Antibody Fv design against an Acetobacteraceae polymer-forming cytoskeletal protein

The starting design was an antibody Fv modelled across strands and loops of its target, a polymer-forming cytoskeletal protein from Acetobacteraceae.

Target: MGGPLPASAAPQRPQAPQEAERRTLVVGKGISLQGTVSDAERLVVEGTVESQMIHAHELNISGTGVFKGEVEVENAEVAGVFDGTITARGNLVIRATGRVLGVARCRRLQVEDGGQLSGRMEMLTDNNPPRMGVPAFPSAEPAEV

Starting design: VH: QVQLQESGPGLVKPSETLSLTCTVSGFSVKHFYWHWVRQAPGKGLEWLGVITPKGRTYYNTPFTSRLTISVDTSKNQFSLKLSSVTAADTAVYYCARSLRGLFDHWGQGTLVTVSS VL: EIVLTQSPDFQSVTPKEKVTITCRASQSVDAGLHWYQQKPDQSPKLLIKHAVILESGIPSRFSGSGSGTDFTLTINSLEAEDAATYYCQQSYNSILTFGQGTKLEIK

Predicted structure:
């Protein structure tokens, strides 16, 4: 997390509020974002994003959305096009209209009937992150505040 | 439309410095990886080096002592300087963008001849 | 460094034939191998990424296969505009390299 959040102690409820107060960025239809985003908890892509690397907690690529580049999240849902390397440390869900091209790294994978994964799939484990050889070409560095 | 355009002198004397600039439109130069690749006449492609969004550079081994790649964000440009050139440095020079180590956008190339 | 060796260096081909070009890496590059087409007096154009994925806008007669050290670019039913030089390129490590190229000419 980028900022100082009182994440665990103050909200002692049995269930979390749905999507309330999450730092969300929506790249709407027709919008093209180039670069990176810091401190976003949820990124929703309805337009186009081109980025060397984005870190967030959740990624949602809608049916109109296109993401090119690299992303690291906890959970991702793809109904549009992802082209590059996606790491979902928890769940990666490829919807019926979704296409993931390149490299997908995730702990759990769900592909709906019609969804596509083309390229390479690497399963993540708790203490054995997938390393397939020498380090890859240097990727985009995270933005510094 | 995204365009990369190389510019600079087409003739450089031996032992001098070859200097090229790539002008980028359609992207902000500060957000991506920018490369120089060259091709000697009748020969294949040779990767020279890259500059990252944070300004770090990585050069192909034979060029580490002679090559400088830099960025001018105010002009949306990046540049190549290759010192102490010889006839072996005669080539078409391309600028290019990469995402994940593959080149998805290329300039049109500019021929640089090293001759006395 | 990772050396990419293409075969053949040159091939004279007839339209509508199937063409196969190979690229061998001196060590495993996993799927980090990409193919480019370069027509005379033009800049290279990305054809195949990650060994097997066709770039958007590239005709379906082009395909790629392989992983590790041995890779193949295939053109099913060659067309006249496919006369070009083809290069493989690896992105497995921080020093990028290209194969020496394979030139295709039309008979």
């Amino acid at each position: 997390m980028g900022g100082p959040l009182p994440a665990s102690a103050a909200p002692q409820r049995p269930q979390a509020p749905q999507e309330a107060e999450r730092r969300t960025l929506v790249v709407g239809k027709g919008i093209s974002l180039q670069g990176t985003v810091s401190d976003a908890e949820r990124l929703v892509v309805e337009g186009t994003v081109e980025s060397q690397m984005i870190h967030a907690h959740e990624l949602n690529i809608s049916g109109t959305g296109v993401f090119k580049g690299e992303v690291e999240v906890e959970n991702a849902e793809v109904a549009g096009v992802f082209d590059g390397t996606i790491t979902a440390r928890g769940n990666l869900v490829i919807r019926a209209t979704g296409r993931v091209l390149g490299v997908a790294r995730c702990r759990r994978l769900q592909v709906e009937d019609g969804g596509q994964l083309s390229g390479r799939m690497e399963m993540l484990t708790d203490n054995n992150p997938p390393r397939m050889g020498v380090p890859a070409f240097p990727s985009a560095e995270p933005a510094e505040v | 439309q995204v365009q990369l355009q190389e510019s600079g002198p087409g003739l450089v004397k031996p032992s001098e410095t070859l200097s090229l600039t790539c002008t980028v439109s359609g992207f902000s130069v500060k957000h991506f990886y920018w490369h120089w690749v060259r091709q000697a006449p009748g020969k294949g492609l040779e990767w020279l080096g890259v500059i990252t969004p944070k300004g770090r550079t990585y050069y192909n081994t034979p060029f580490t002592s002679r090559l400088t790649i830099s960025v001018d964000t105010s002009k949306n440009q990046f540049s190549l300087k290759l010192s102490s050139v010889t006839a072996a440095d005669t080539a078409v020079y391309y600028c290019a963008r990469s995402l994940r180590g593959l080149f998805d956008h290329w300039g049109q190339g500019t021929l640089v001849t090293v001759s006395s | 460094e990772i050396v990419l060796t293409q075969s053949p260096d040159f091939q004279s081909v007839t339209p509508k034939e199937k063409v196969t070009i190979t690229c061998r890496a001196s060590q495993s590059v996993d799927a980090g191998l990409h193919w480019y087409q370069q027509k005379p007096d033009q800049s290279p154009k990305l054809l195949i990424k990650h060994a097997v994925i066709l770039e958007s806008g590239i005709p379906s007669r082009f395909s790629g296969s392989g992983s590790g050290t041995d890779f193949t670019l295939t053109i099913n039913s060659l067309e006249a505009e496919d006369a070009a030089t083809y290069y493989c390129q690896q992105s497995y490590n921080s020093i990028l390299t290209f194969g020496q190229g394979t030139k295709l000419e039309i008979k």

All structures were computed, and each change in binding reflected a model's assessment of the predicted interface, not a measurement. Numbering is sequential along each chain and follows no antibody scheme.

Heavy-chain CDR-H1 lay against target Q34, while CDR-H3 reached from target E50 and Q52 across K68 to T85. Light-chain CDR-L2 covered target L101, G102 and S118. Heavy-chain H35 and V50 and light-chain L96 gathered around target F137.

1. The first candidate combined light-chain I to H at position 53 and S to M at position 94. I53 had rested on target L101 and S118, and S94 had grazed target F137. Predicted affinity was far lower than for the starting design. The model could not place the antibody reliably. A polar ring may have suited the surface near target L101 poorly, but neither mutation was tested alone.

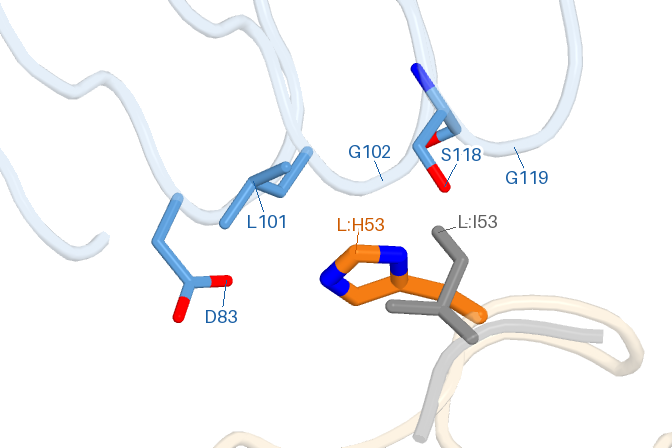
Light-chain I to H at position 53 with target L101, G102 and S118, showing the old side chain in gray, the new in orange and target residues in blue. Here and below, any dashes link polar atoms that lie close in one sampled model; some don't hold up in repeat predictions, and the text doesn't count them.

2. Light-chain S to I at position 94 enlarged the residue that grazed target F137. The modelled interaction was essentially unchanged, and the starting design remained the running best. I94 packed against target F137 and P138, a gain perhaps offset by heavy-chain R100 losing its hydrogen bond to target T85.

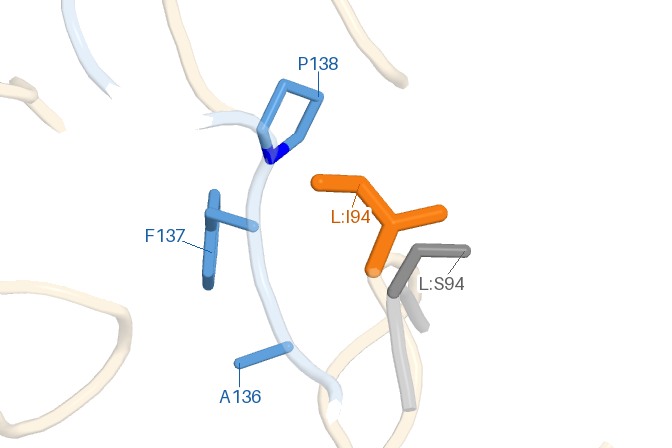
Light-chain S to I at position 94 with target A136, F137 and P138.

3. Heavy-chain P to N at position 53 came with light-chain S to R at position 94. The proline had made no consistent contact, and the serine had only brushed target F137. This candidate was predicted to bind more tightly and became the running best. Heavy-chain N53 lightly touched target Q52, and light-chain R94 lay against target P138. Either the added packing or a more flexible CDR-H2 could have helped.

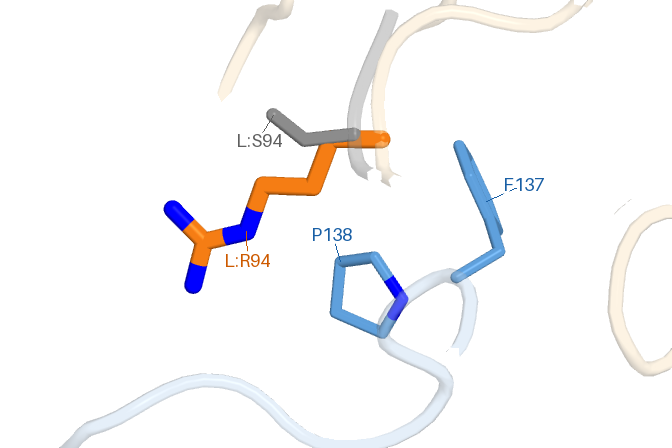
Light-chain S to R at position 94 with target F137 and P138.

4. The heavy-chain mutations were H to N at position 31 and S to T at position 98. H31 had leaned on target Q34 and G35, and the S98 backbone had hydrogen-bonded to target Q52. The calculation disfavored the pair. Those contacts survived, and N31 added a hydrogen bond to the target Q34 backbone, so the contacts did not explain the decline.

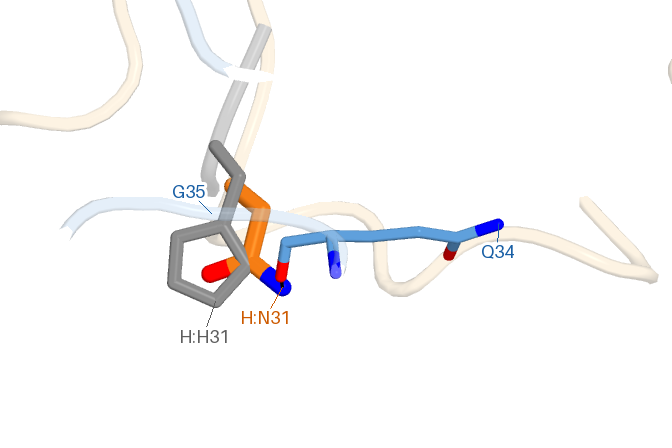
Heavy-chain H to N at position 31 with target Q34 and G35.

5. This candidate carried heavy-chain R to P at position 97 and L to S at position 99. R97 had formed a salt bridge with target E50 while lying near the like-charged K68, and L99 had packed against target Q52 and K68. The modelled interaction became much weaker, with no dependable placement. Lost charge pairing, lost packing and a proline constraint on CDR-H3 were all plausible causes.

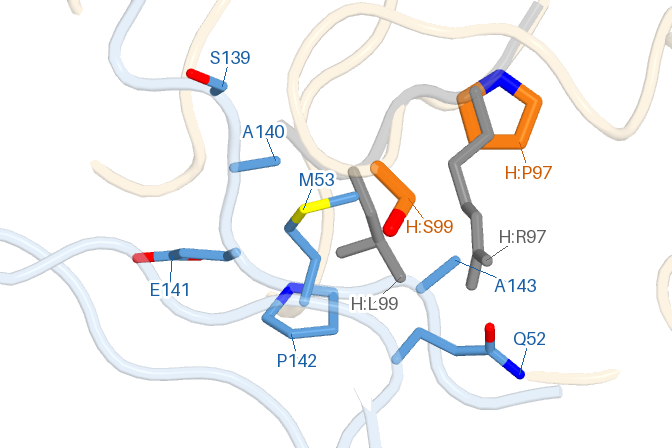
Heavy-chain R to P at position 97 and L to S at position 99, with the old binder overlaid on the new pose, and target Q52, M53 and S139 to A143.

6. Heavy-chain T to H at position 52 was paired with light-chain D to E at position 30. T52 had lacked a steady partner, whereas D30 had formed a salt bridge with target R120. Predicted affinity was lower. The antibody shifted, with heavy-chain H52 meeting target P142 and light-chain E30 meeting target P138 instead of R120. Heavy-chain S98 also lost its bond to target Q52. Either larger side chain might have caused the shift.

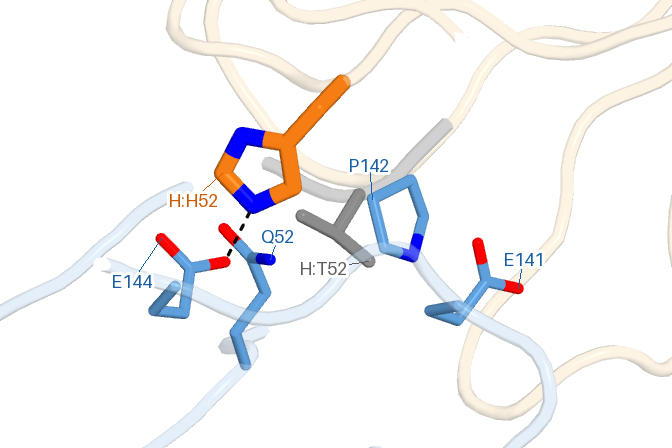
Heavy-chain T to H at position 52 with target Q52, E141, P142 and E144.

7. Heavy-chain T to S at position 52 removed a methyl group from a residue with no consistent target contact. The candidate was predicted to bind more weakly. S52 found no partner either, while heavy-chain H31 lost its packing against target Q34 and heavy-chain R100 its salt bridge with target E70. Threonine may have supported the loops indirectly.

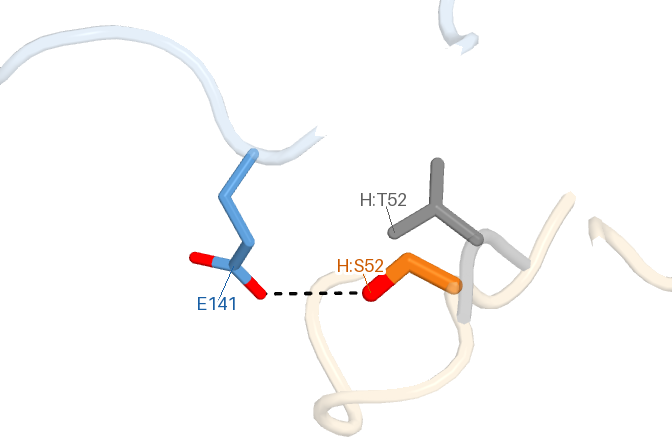
Heavy-chain T to S at position 52 with target E141.

8. Heavy-chain R to E at position 100 accompanied light-chain Y to E at position 92. R100 had paired with target E70 and hydrogen-bonded to target S139, and Y92 had shared a backbone hydrogen bond with target A136. Predicted affinity stayed about level, and neither mutation was kept. Heavy-chain E100 packed against target G84 and bonded to the target T85 backbone, but lay near the negative E70. Light-chain E92 only skimmed target A136. Gains and losses may have cancelled.

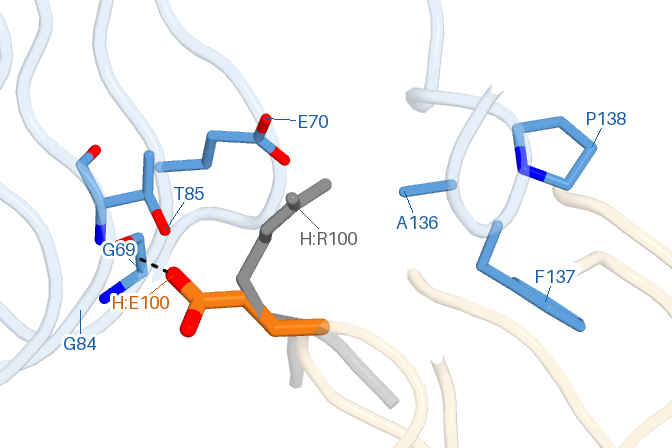
Heavy-chain R to E at position 100 with target G69, E70, G84 and T85.

9. Heavy-chain L to Q at position 99 replaced the leucine lying on target Q52 and K68. The calculation strongly disfavored it and gave no reliable pose. Leucine probably covered the nonpolar stems of those side chains, a role poorly suited to glutamine or to the serine of candidate 5.

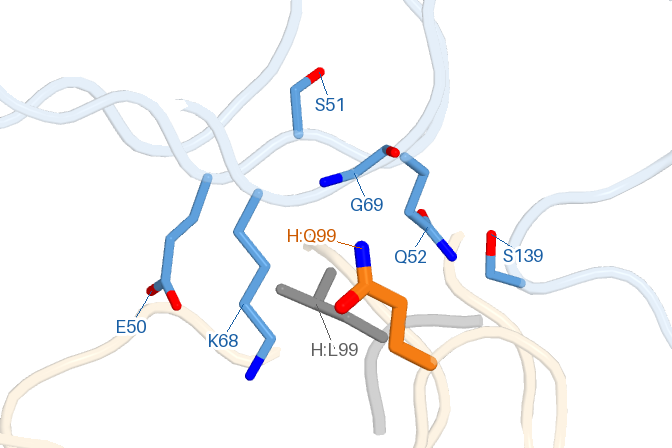
Heavy-chain L to Q at position 99 with target E50, Q52, K68 and G69.

10. Heavy-chain D to A at position 104 was combined with light-chain I to L at position 53. D104 had formed a salt bridge with target K68, and I53 had touched target L101, G102 and S118. The modelled interaction weakened. Heavy-chain A104 made no lasting contact, light-chain L53 lost target G102, and CDR-H1 lost some contact with target Q34. The missing salt bridge was a likely contributor, though it was not isolated.

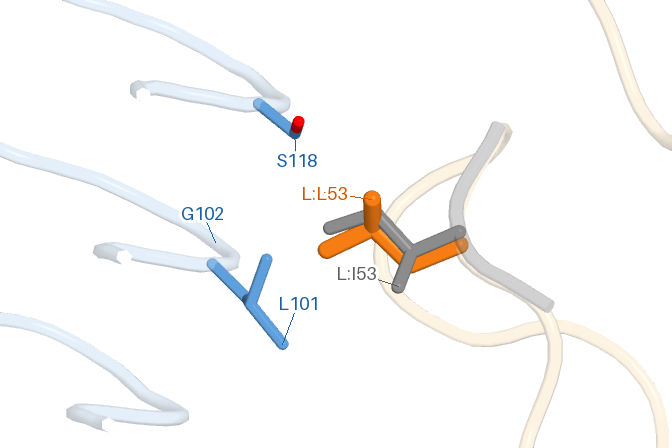
Light-chain I to L at position 53 with target L101, G102 and S118.

11. Heavy-chain R to Q at position 100 replaced the partner of target E70 and S139. Predicted affinity rose, making this the running best. Q100 settled against target G69 and G84 and hydrogen-bonded to both backbone and side chain of target T85. The neutral amide apparently reached the same patch as the glutamate of candidate 8 without repelling target E70.

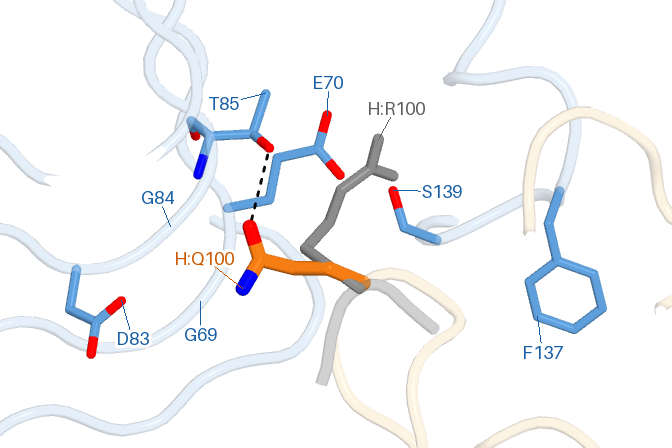
Heavy-chain R to Q at position 100 with target G69, E70, G84 and T85.

12. Heavy-chain H to N at position 31, beside target Q34 and G35, was next tried alone. The calculation showed no clear preference, and histidine stayed. N31 again bonded to the target Q34 backbone. This suggested that heavy-chain T98 had been the liability in candidate 4, although the running best had since changed.

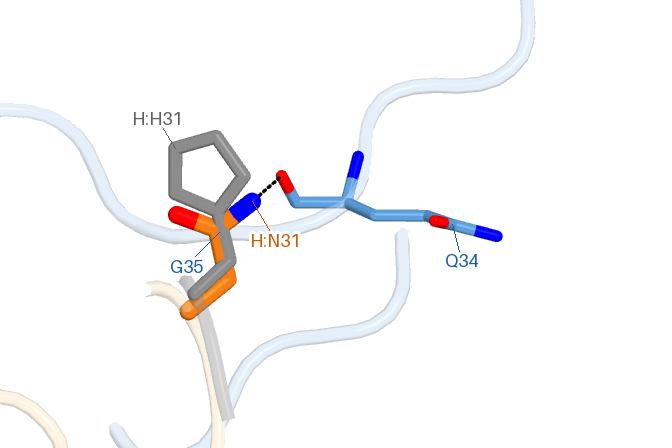
Heavy-chain H to N at position 31 with target Q34 and G35.

13. The light-chain mutations were I to V at position 53 and R to S at position 94. I53 had rested on target G102 and S118, and R94 had shared a backbone hydrogen bond with target A136. The modelled interaction grew stronger, and both were carried into the running best. V53 kept target G102, S94 brushed target A136 to P138, and light-chain D30 gained a salt bridge with target R131. Smaller side chains may have let the light chain settle differently, but their separate effects were unknown.

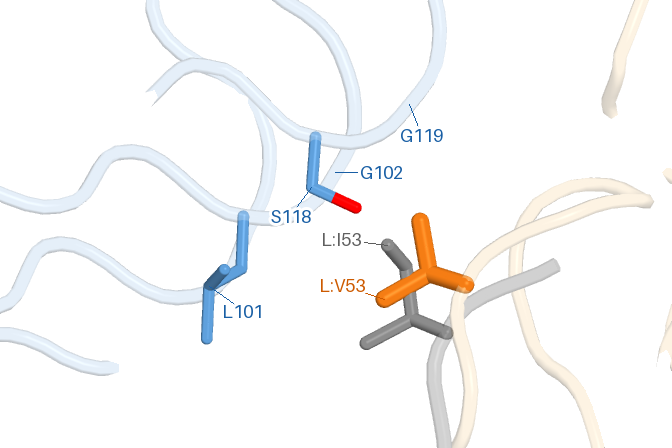
Light-chain I to V at position 53 with target L101, G102, S118 and G119.

14. Heavy-chain L to R at position 102 altered a residue without a regular target partner. The candidate was predicted to bind far more weakly. R102 formed a salt bridge with target D83, but heavy-chain Q100 lost its bond to the target T85 backbone and light-chain D30 its bridge to target R131. Accommodating the long, charged side chain probably disturbed the wider interface.

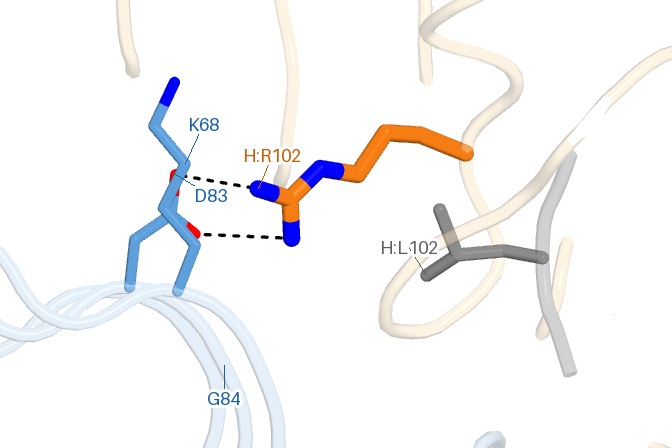
Heavy-chain L to R at position 102 with target K68, D83 and G84.

Candidate 13 was the overall best, with a confidently modelled interface and far higher predicted affinity than the start. It retained heavy-chain P to N at position 53, heavy-chain R to Q at position 100 and light-chain I to V at position 53. Light-chain position 94 had returned to serine.

Final design: VH: QVQLQESGPGLVKPSETLSLTCTVSGFSVKHFYWHWVRQAPGKGLEWLGVITNKGRTYYNTPFTSRLTISVDTSKNQFSLKLSSVTAADTAVYYCARSLQGLFDHWGQGTLVTVSS VL: EIVLTQSPDFQSVTPKEKVTITCRASQSVDAGLHWYQQKPDQSPKLLIKHAVVLESGIPSRFSGSGSGTDFTLTINSLEAEDAATYYCQQSYNSILTFGQGTKLEIK

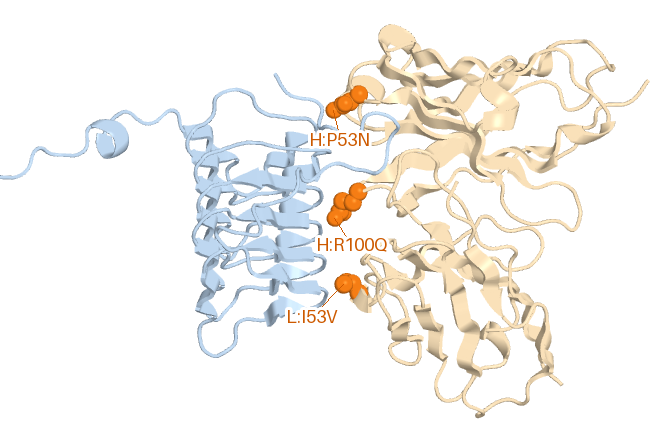
The whole final complex, with the target in pale blue, the binder in pale orange and side chains differing from the start as orange spheres.

The predictions favored an interface built on heavy-chain CDR-H3: nonpolar L99 against target Q52 and K68, neutral Q100 hydrogen-bonding to target T85, and charged R97 and D104 opposite target E50 and K68. Around it, CDR-H1 held target Q34, while heavy-chain Y33, H35 and V50 and light-chain L96 offered rings and nonpolar surface to target F137. Threonine was preferred at heavy-chain position 52, and compact light-chain V53 and S94 were favored as a pair. The calculations argued against polar residues at heavy-chain position 99, arginine at heavy-chain position 102, and new contacts that came at the expense of established ones.